# Substitutions at the interface of a CheW minibinder

Target, chemotaxis protein CheW from Micrococcales, possibly a single domain: MSASTYVTFSLGEHLVGLPVERVQEVLGALPMTPVPRADRRVAGLLNLRGQVVTGLDLRARFALPPAQEDESAGTVVVRTPGGPVALVVDRIGDVIQVDGMQPPPATLTGPIRDLVRGAYVLADSLLLDVRLDAVLALDR

Starting minibinder, 81 residues: SIYLFVIEPLYVGSDDVDEVELYIQQTIEHDGESYVVLKLKLVEDGEEEFDYLIHNLNNGDIYSEYSEDQEKFYELKSLAQ

The two are predicted to dock like this:
Amino acid sequence: MSASTYVTFSLGEHLVGLPVERVQEVLGALPMTPVPRADRRVAGLLNLRGQVVTGLDLRARFALPPAQEDESAGTVVVRTPGGPVALVVDRIGDVIQVDGMQPPPATLTGPIRDLVRGAYVLADSLLLDVRLDAVLALDR
Amino acid sequence: SIYLFVIEPLYVGSDDVDEVELYIQQTIEHDGESYVVLKLKLVEDGEEEFDYLIHNLNNGDIYSEYSEDQEKFYELKSLAQ
Repeated sequence: MSASTYVTFSLGEHLVGLPVERVQEVLGALPMTPVPRADRRVAGLLNLRGQVVTGLDLRARFALPPAQEDESAGTVVVRTPGGPVALVVDRIGDVIQVDGMQPPPATLTGPIRDLVRGAYVLADSLLLDVRLDAVLALDR
Repeated sequence: SIYLFVIEPLYVGSDDVDEVELYIQQTIEHDGESYVVLKLKLVEDGEEEFDYLIHNLNNGDIYSEYSEDQEKFYELKSLAQ
């Protein structure tokens, strides 16, 4: 009854996702304009069809090791009250339906644990449901 | 303005910058396009430094000293006072 549809993507070894209604669009790798001396979790600014949009480096946000040259291949643009924000991710995954959220796994440690609400068990993996509003709040 | 809303929050978690102020330094016209030159006053360990972003109002492109089209940034910057 209460199945949810998620846009999924990878960050290192993790499969992560957001409810589809929070996602404006998904794109490939995009050029980012570096912002001098900004927060190190900021990937830069991008021109999204004429609009200036912040790019957020999700590996850095989750305190994961930096991506290698060919690992940051996806962009997830999310809706926020302040306008769209681009999340830089390793790869775009499938859009899937899930239900039966579990608590975050006990093996999930470090800063990423505070940014995850729970997990869905899939055939071969776990899908981590991230707290999007917490991810976007860089003062935390 | 959209610049304050988008750009100043990018410094909230900066390890190096203690304070940021954003100024619209000027607008310039170049080859039929309009640009806004944004000046960032950054305070780091009590010292003020300035960085710049330049925004093309016609197509939305943004330039910084470190952008891939760095040569375009310096061309536009040279037109600003």

The site on CheW combines a nonpolar patch around Leu45, Val52 and Thr54 with a loop that includes Pro34, Val35, Pro36 and Arg37. In the starting design, the binder's first helix lies against the patch, its acidic strand residues meet CheW Arg37, and its fourth strand runs past CheW Thr33 and Asn47.

All structures and outcomes here are computed predictions, not measurements. Each candidate is made from, and compared with, the best design so far, called the parent. Substitutions are always in the binder, and target residues are marked as CheW.

## The first helix and the CheW Arg37 loop

Candidate 1, I7F, is much less likely to bind than the starting design, by the model. The binder's Ile7 rests against CheW Leu45, whereas the phenylalanine variant cannot be placed reliably on the target. The rigid ring may be too bulky for the space that isoleucine occupies.

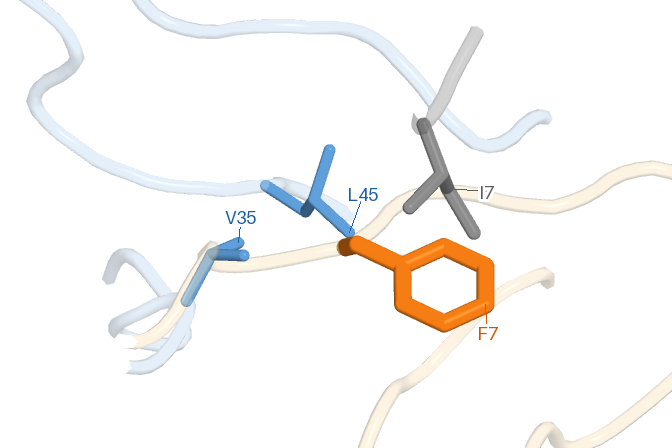
I7F overlaid on the parent's pose near CheW Val35 and Leu45, with the old side chain gray, the new one orange and target residues blue. Only one of the repeated predictions is pictured each time, with dashes for its possible hydrogen bonds; the text counts only contacts that most of the models share.

Candidate 2 combines G13T, S14R and L42E, and its predicted chance of binding falls sharply. In the parent's loop after the helix, the Gly13 backbone hydrogen-bonds to CheW Asp39, and Ser14 to the backbone of CheW Arg37. Leu42, on binder strand 2, lies against the same arginine. The variant gives no dependable complex, and the effects of its substitutions cannot be separated.

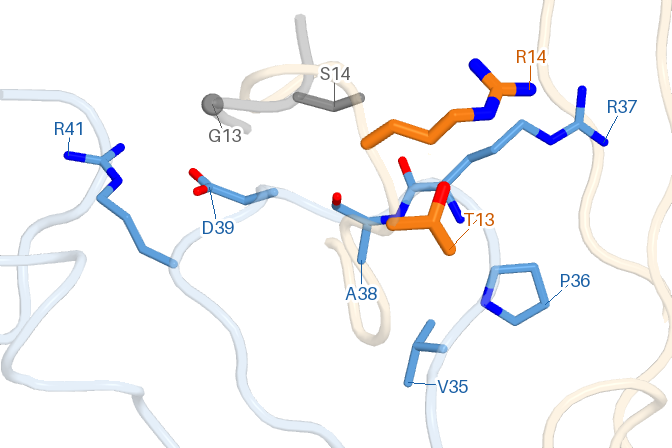
S14R and G13T overlaid on the parent's pose beside CheW Arg37, Ala38 and Asp39.

With L10V, S14K and D51Q, candidate 3 is also far less likely to bind in the model. The parent's Leu10 nestles among CheW Val35, Val42, Leu45 and Thr54, while its Ser14 and Asp51 engage CheW Arg37. A shorter helix side chain, a lost hydroxyl or a lost charge could each matter, but the variant's placement is too uncertain to tell.

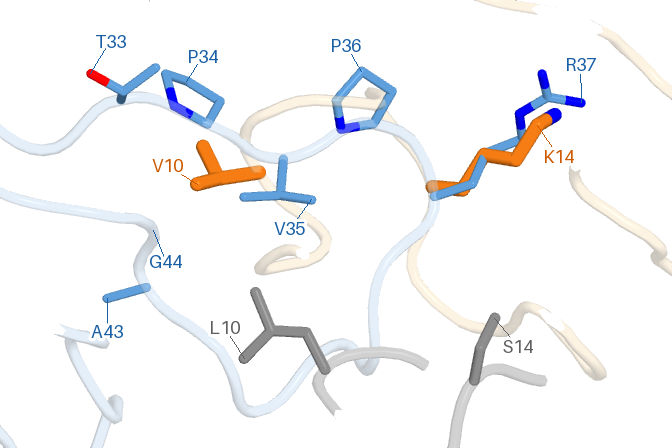
L10V and S14K overlaid on the parent's pose near CheW Val35, Pro36 and Arg37.

Candidate 4 carries D51N alone, and the model rates binding much less likely. Asp51, on binder strand 3, touches CheW Pro36 and forms a salt bridge with CheW Arg37. Asparagine is nearly the same size but neutral, and it yields no reliable complex, which suggests that this parent depends on the charge.

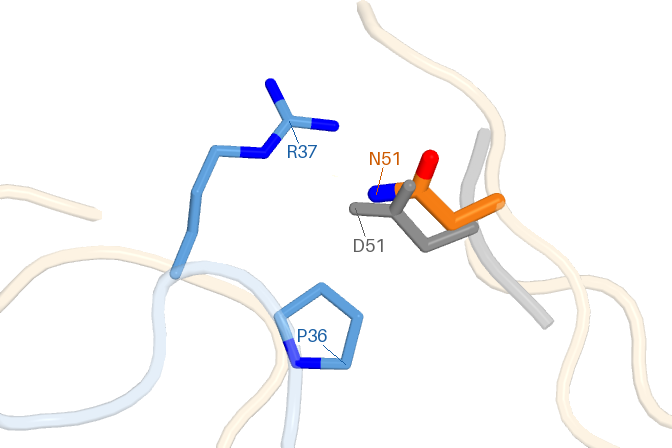
D51N overlaid on the parent's pose beside CheW Pro36 and Arg37.

## The binder's loops

Candidate 5, L57K, is more likely to bind by the model and becomes the parent. Neither leucine nor lysine keeps a steady contact with CheW from this loop position, and elsewhere the binder's Asp51 loses touch with CheW Pro36. Lysine may suit a solvent-facing spot better, but the contacts do not explain the gain.

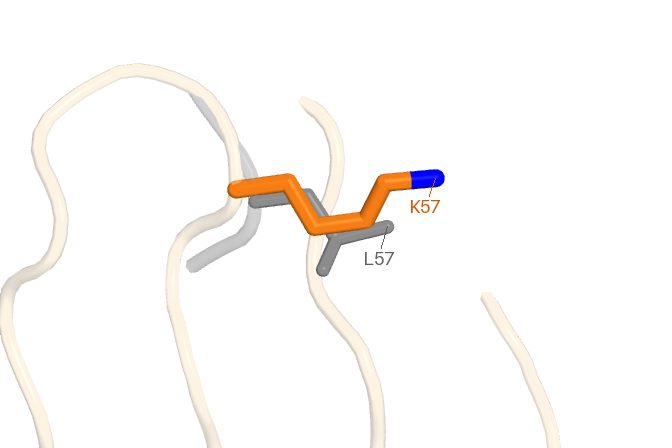
L57K, with no CheW residue close enough to be drawn.

V12L makes candidate 6 less likely to bind, according to the model. Val12, just past the binder's helix, sits against CheW Asp139, and leucine holds no lasting contact there. The shorter, beta-branched valine seems to fit this edge better.

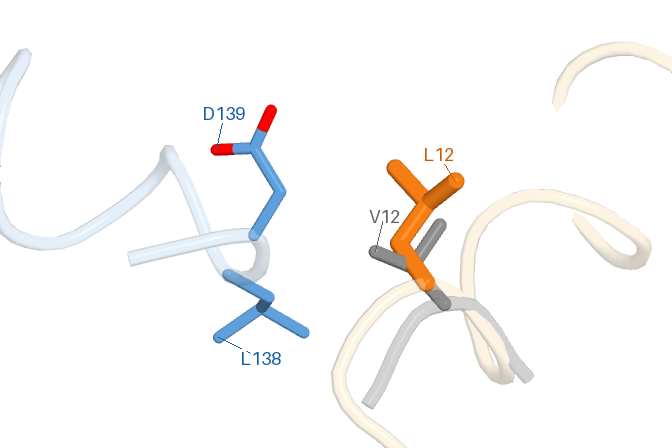
V12L near CheW Leu138 and Asp139.

For candidate 7, S14I, predicted binding is far less likely. Isoleucine touches CheW Ala38 and Asp39 but lacks the hydroxyl of serine, and the hydrogen bond to the CheW Arg37 backbone disappears. The binder also loses the bond from Gly13 to CheW Asp39, and salt bridges from Asp15 to CheW Arg40 and from Glu44 to CheW Arg37. Serine probably helps organize this polar network.

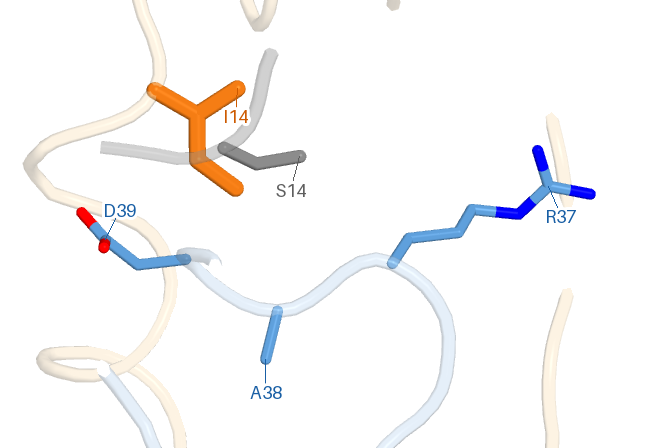
S14I beside CheW Arg37, Ala38 and Asp39.

## The CheW Leu45 patch and its surroundings

Candidate 8, V6L, raises the modelled likelihood of binding and is carried forward with L57K. Valine on the binder's helix only grazes CheW Leu45, Val52 and Thr54, while leucine settles against CheW Leu45 and Val52. Neighboring contacts shift: the binder's Tyr11 and Asp51 now meet CheW Pro36, and its Leu10 and Ile62 give up some packing. The longer side chain plausibly fills space that valine cannot reach.

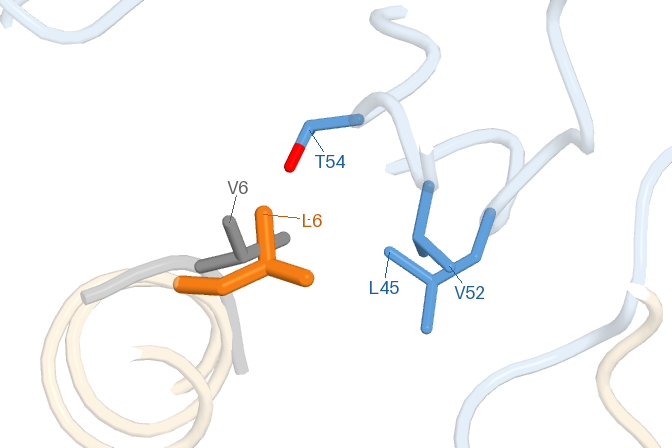
V6L facing CheW Leu45, Val52 and Thr54.

Candidate 9, V12A, comes out much less likely to bind in the model. Alanine merely brushes CheW Asp39, Leu138 and Asp139. New contacts appear, including binder Phe5 with CheW Gly82, but the binder's Leu10 leaves CheW Thr54 and its Tyr11 leaves CheW Val35 and Pro36. Since both a larger and a smaller side chain fare worse, valine's particular shape appears to matter.

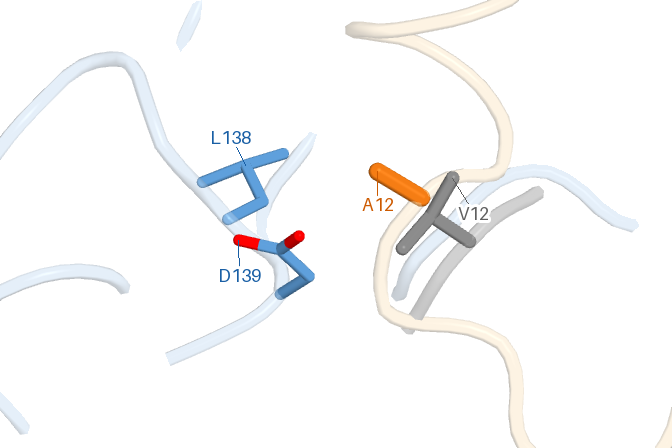
V12A near CheW Leu138 and Asp139.

In candidate 10, L40Q greatly lowers the computed chance of binding. Leu40, on binder strand 2, makes only glancing contact with CheW Pro36, yet the variant has no trustworthy docked structure. So slight a contact does not explain the result, and glutamine may instead disturb the binder's own packing.

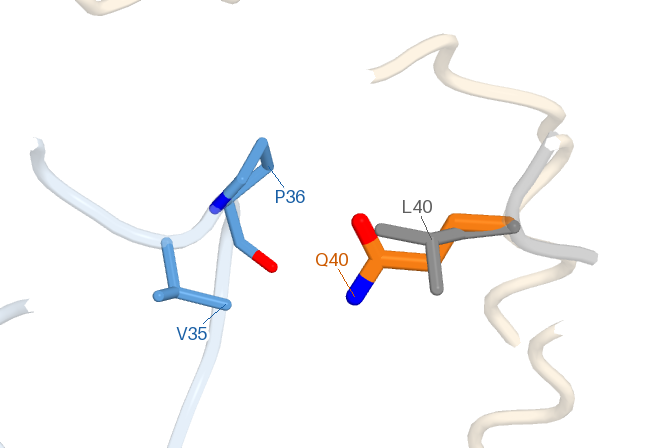
L40Q overlaid on the parent's pose near CheW Val35 and Pro36.

Candidate 11, L6Q, is far less likely to bind, by the model. Glutamine trades leucine's packing against CheW Leu45 and Val52 for hydrogen bonds with CheW Thr54 and the backbone of CheW Pro84. The binder's Asp61 also loses its bond to CheW Asn47. Polar groups must shed water to form such bonds, which apparently do not repay the lost nonpolar contact.

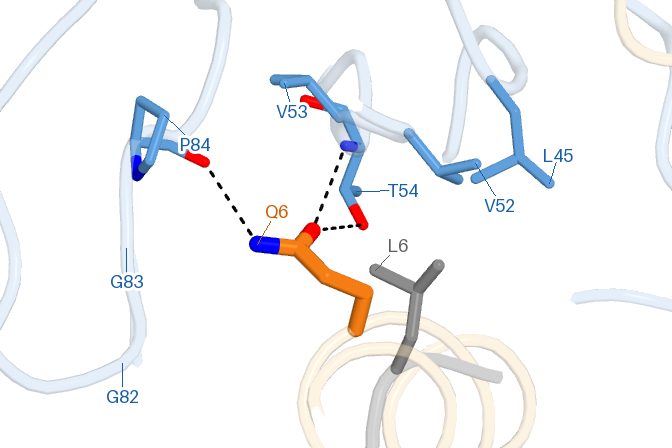
L6Q among CheW Leu45, Val52, Thr54 and Pro84.

Candidate 12 brings together P9L, L53I and Y66N, is predicted to be more likely to bind, and becomes the parent. In the binder, Leu9 reaches CheW Thr54 where proline had no steady contact, and Ile53 firms up a marginal contact with CheW Leu45. Its Asn66 lies against CheW Pro34 and Pro36 as tyrosine did. Binder Phe5 gains CheW Gly82 and Val85, while binder Leu10 exchanges CheW Val42 and Thr54 for Ala38. Fuller coverage of the patch or a more regular helix could explain the gain, but no substitution can be credited alone.

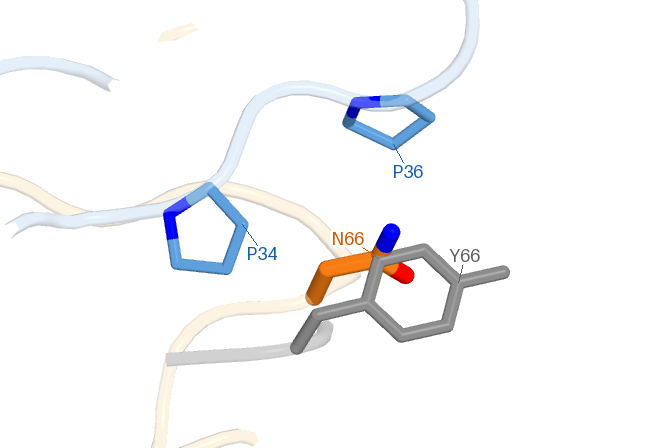
Y66N beside CheW Pro34 and Pro36.

## The fourth strand and the rim of the site

G13N, I62V and S64Y leave candidate 13 much less likely to bind in the model. The binder's Asn13 makes a backbone hydrogen bond to CheW Asp39. Its Val62 keeps the backbone bond to CheW Thr33 but loses isoleucine's packing against CheW Thr33, Leu46 and Asn47. Its Tyr64 leans on CheW Val35 and Pro36 in place of serine's bond to the CheW Pro34 backbone. Either loss could contribute.

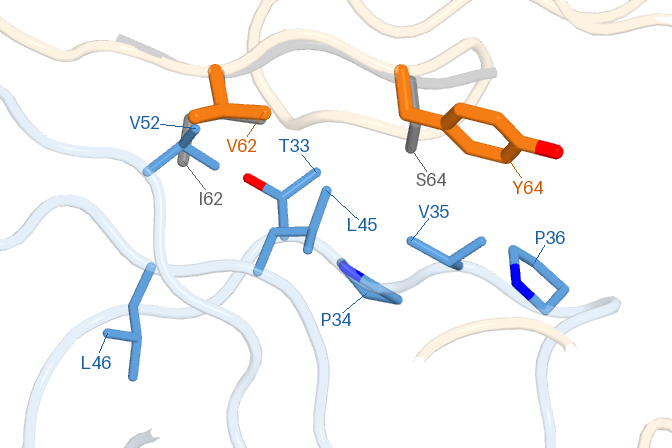
I62V and S64Y near CheW Thr33, Pro34, Pro36, Leu45 and Val52.

Candidate 14, N59Y, has a lower predicted chance of binding. This binder loop position keeps its backbone hydrogen bond to CheW Asn47, but nearby bonds vanish, from binder His55 to the CheW Gly50 backbone and from binder Gly60 to CheW Asn47. Tyrosine may unsettle the turn enough to outweigh the contacts that the helix gains.

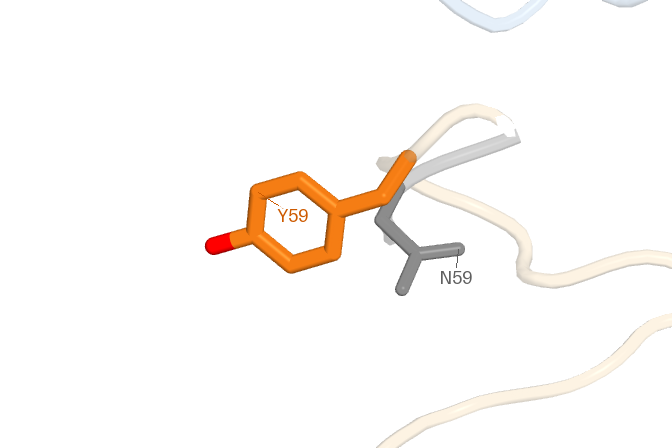
N59Y, with no CheW residue close enough to be drawn.

Candidate 15 carries L6P, D51Q and G60P, and the model finds it less likely to bind. The binder's Pro6 makes a backbone bond to CheW Thr54 but gives up leucine's packing. Its Gln51 touches and hydrogen-bonds to CheW Pro36 instead of pairing with CheW Arg37. Its Pro60, which has no amide hydrogen, loses the backbone bond to CheW Asn47. The drop is milder than for D51N alone, so the cost of neutralizing Asp51 may depend on the replacement and its surroundings.

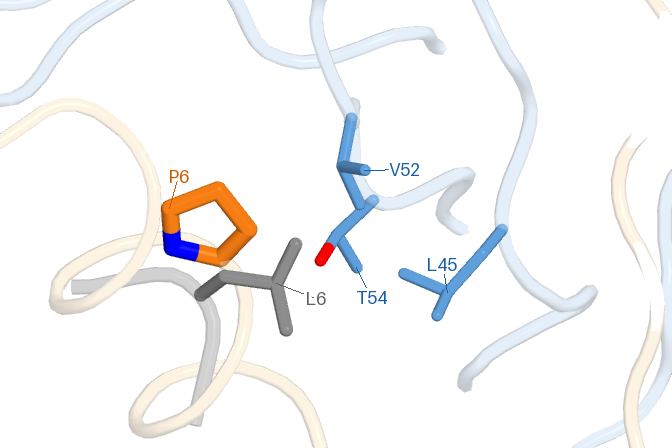
L6P facing CheW Leu45, Val52 and Thr54.

With V12Y, L42T and D61E, modelled binding is far less likely for candidate 16. The binder's Tyr12 adds a hydrogen bond to CheW Asp139 and its Thr42 adds one to CheW Arg37, while its Glu61 loses a faint contact with CheW Asn47. Binder Asp15 no longer pairs with CheW Arg40, nor binder His55 with CheW Gly50. The cause is not isolated, but new hydrogen bonds evidently do not ensure a better prediction.

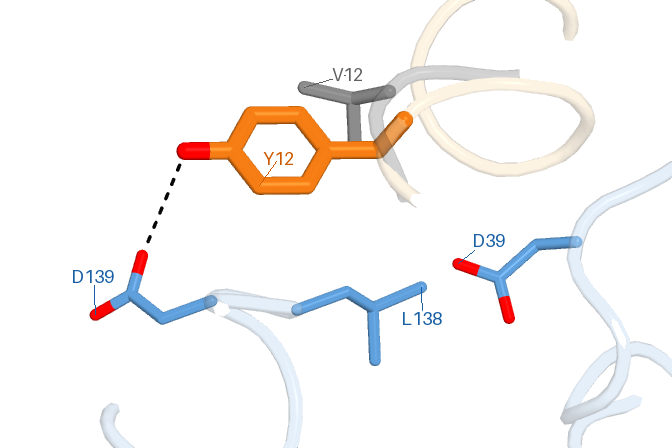
V12Y near CheW Asp39, Leu138 and Asp139.

Candidate 17, with L9D, Y11M and D15E, is much less likely to bind by the model. The binder's Asp9 still touches CheW Thr54, and its Met11 still touches CheW Arg37 and Ala38. However, binder Glu15 fails to keep the salt bridge to CheW Arg40, and binder Glu44 loses its bridge to CheW Arg37. These losses may be responsible, as may a charge placed beside the nonpolar patch.

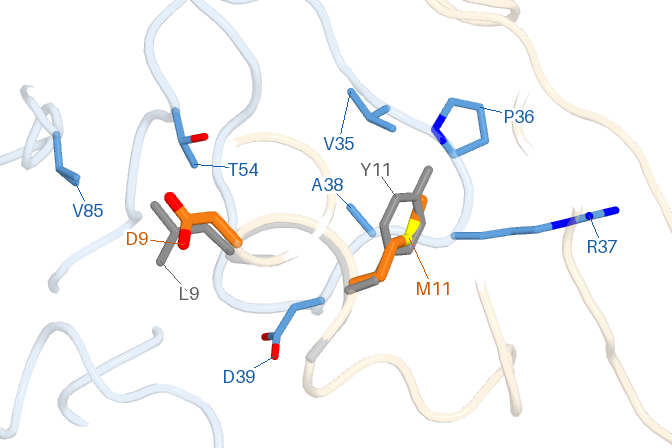
Y11M and L9D near CheW Arg37, Ala38, Thr54 and Val85.

G60N, in candidate 18, sharply reduces the predicted likelihood of binding. Asparagine on binder strand 4 lies against CheW Asn47 and Gly50, but glycine's backbone bond to CheW Asn47 is gone. Farther away, binder Leu6 leaves CheW Leu45 and binder Ser14 releases CheW Arg37. Proline also loses the local bond, so it may require a backbone shape that glycine adopts most easily.

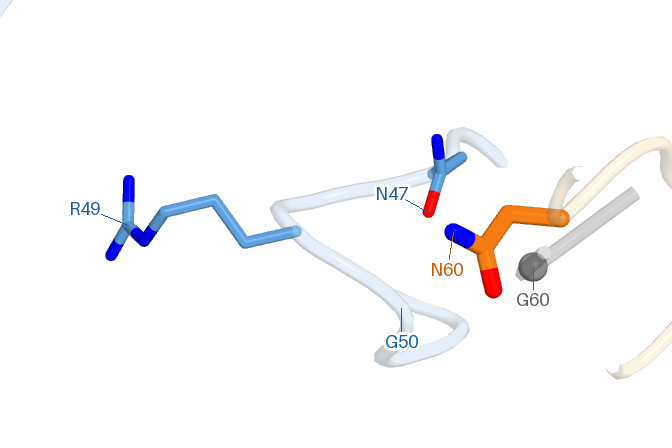
G60N beside CheW Asn47, Arg49 and Gly50.

## The whole interface

The best design is candidate 12, which carries V6L, P9L, L53I, L57K and Y66N. By the model, it is far more likely to bind than the starting design, and its interface is predicted with confidence.

Final minibinder: SIYLFLIELLYVGSDDVDEVELYIQQTIEHDGESYVVLKLKLVEDGEEEFDYIIHNKNNGDIYSENSEDQEKFYELKSLAQ

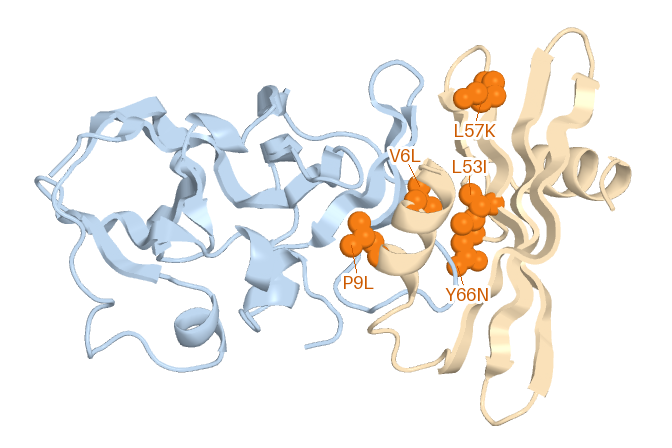
The final complex, with CheW pale blue, the binder pale orange and side chains that differ from the start as orange spheres.

The predictions favor well-fitted aliphatic side chains over CheW Leu45, Val52 and Thr54. On the binder, Leu6 has the most direct support, with Leu10 and Ile62 also covering the patch, while Leu9 and Ile53 are supported only as part of a combination. Isoleucine is preferred to phenylalanine at position 7, and valine suits position 12, beside CheW Leu138 and Asp139.

Around the patch, the predictions favor acidic binder residues at 44, 49 and 51 facing CheW Arg37, and aspartate at 15 facing CheW Arg40. Small binder residues supply hydrogen bonds at the rim: Ser14 and Ser64 to the backbone of the CheW loop, and Gly60 to CheW Asn47.

The predictions argue against polar replacements for the binder's Leu6 or Leu40, neutralizing its Asp51, resizing its Val12, or adding bulk at positions 14, 59 and 60. A new contact tends to be a poor trade when it displaces established packing or polar bonds.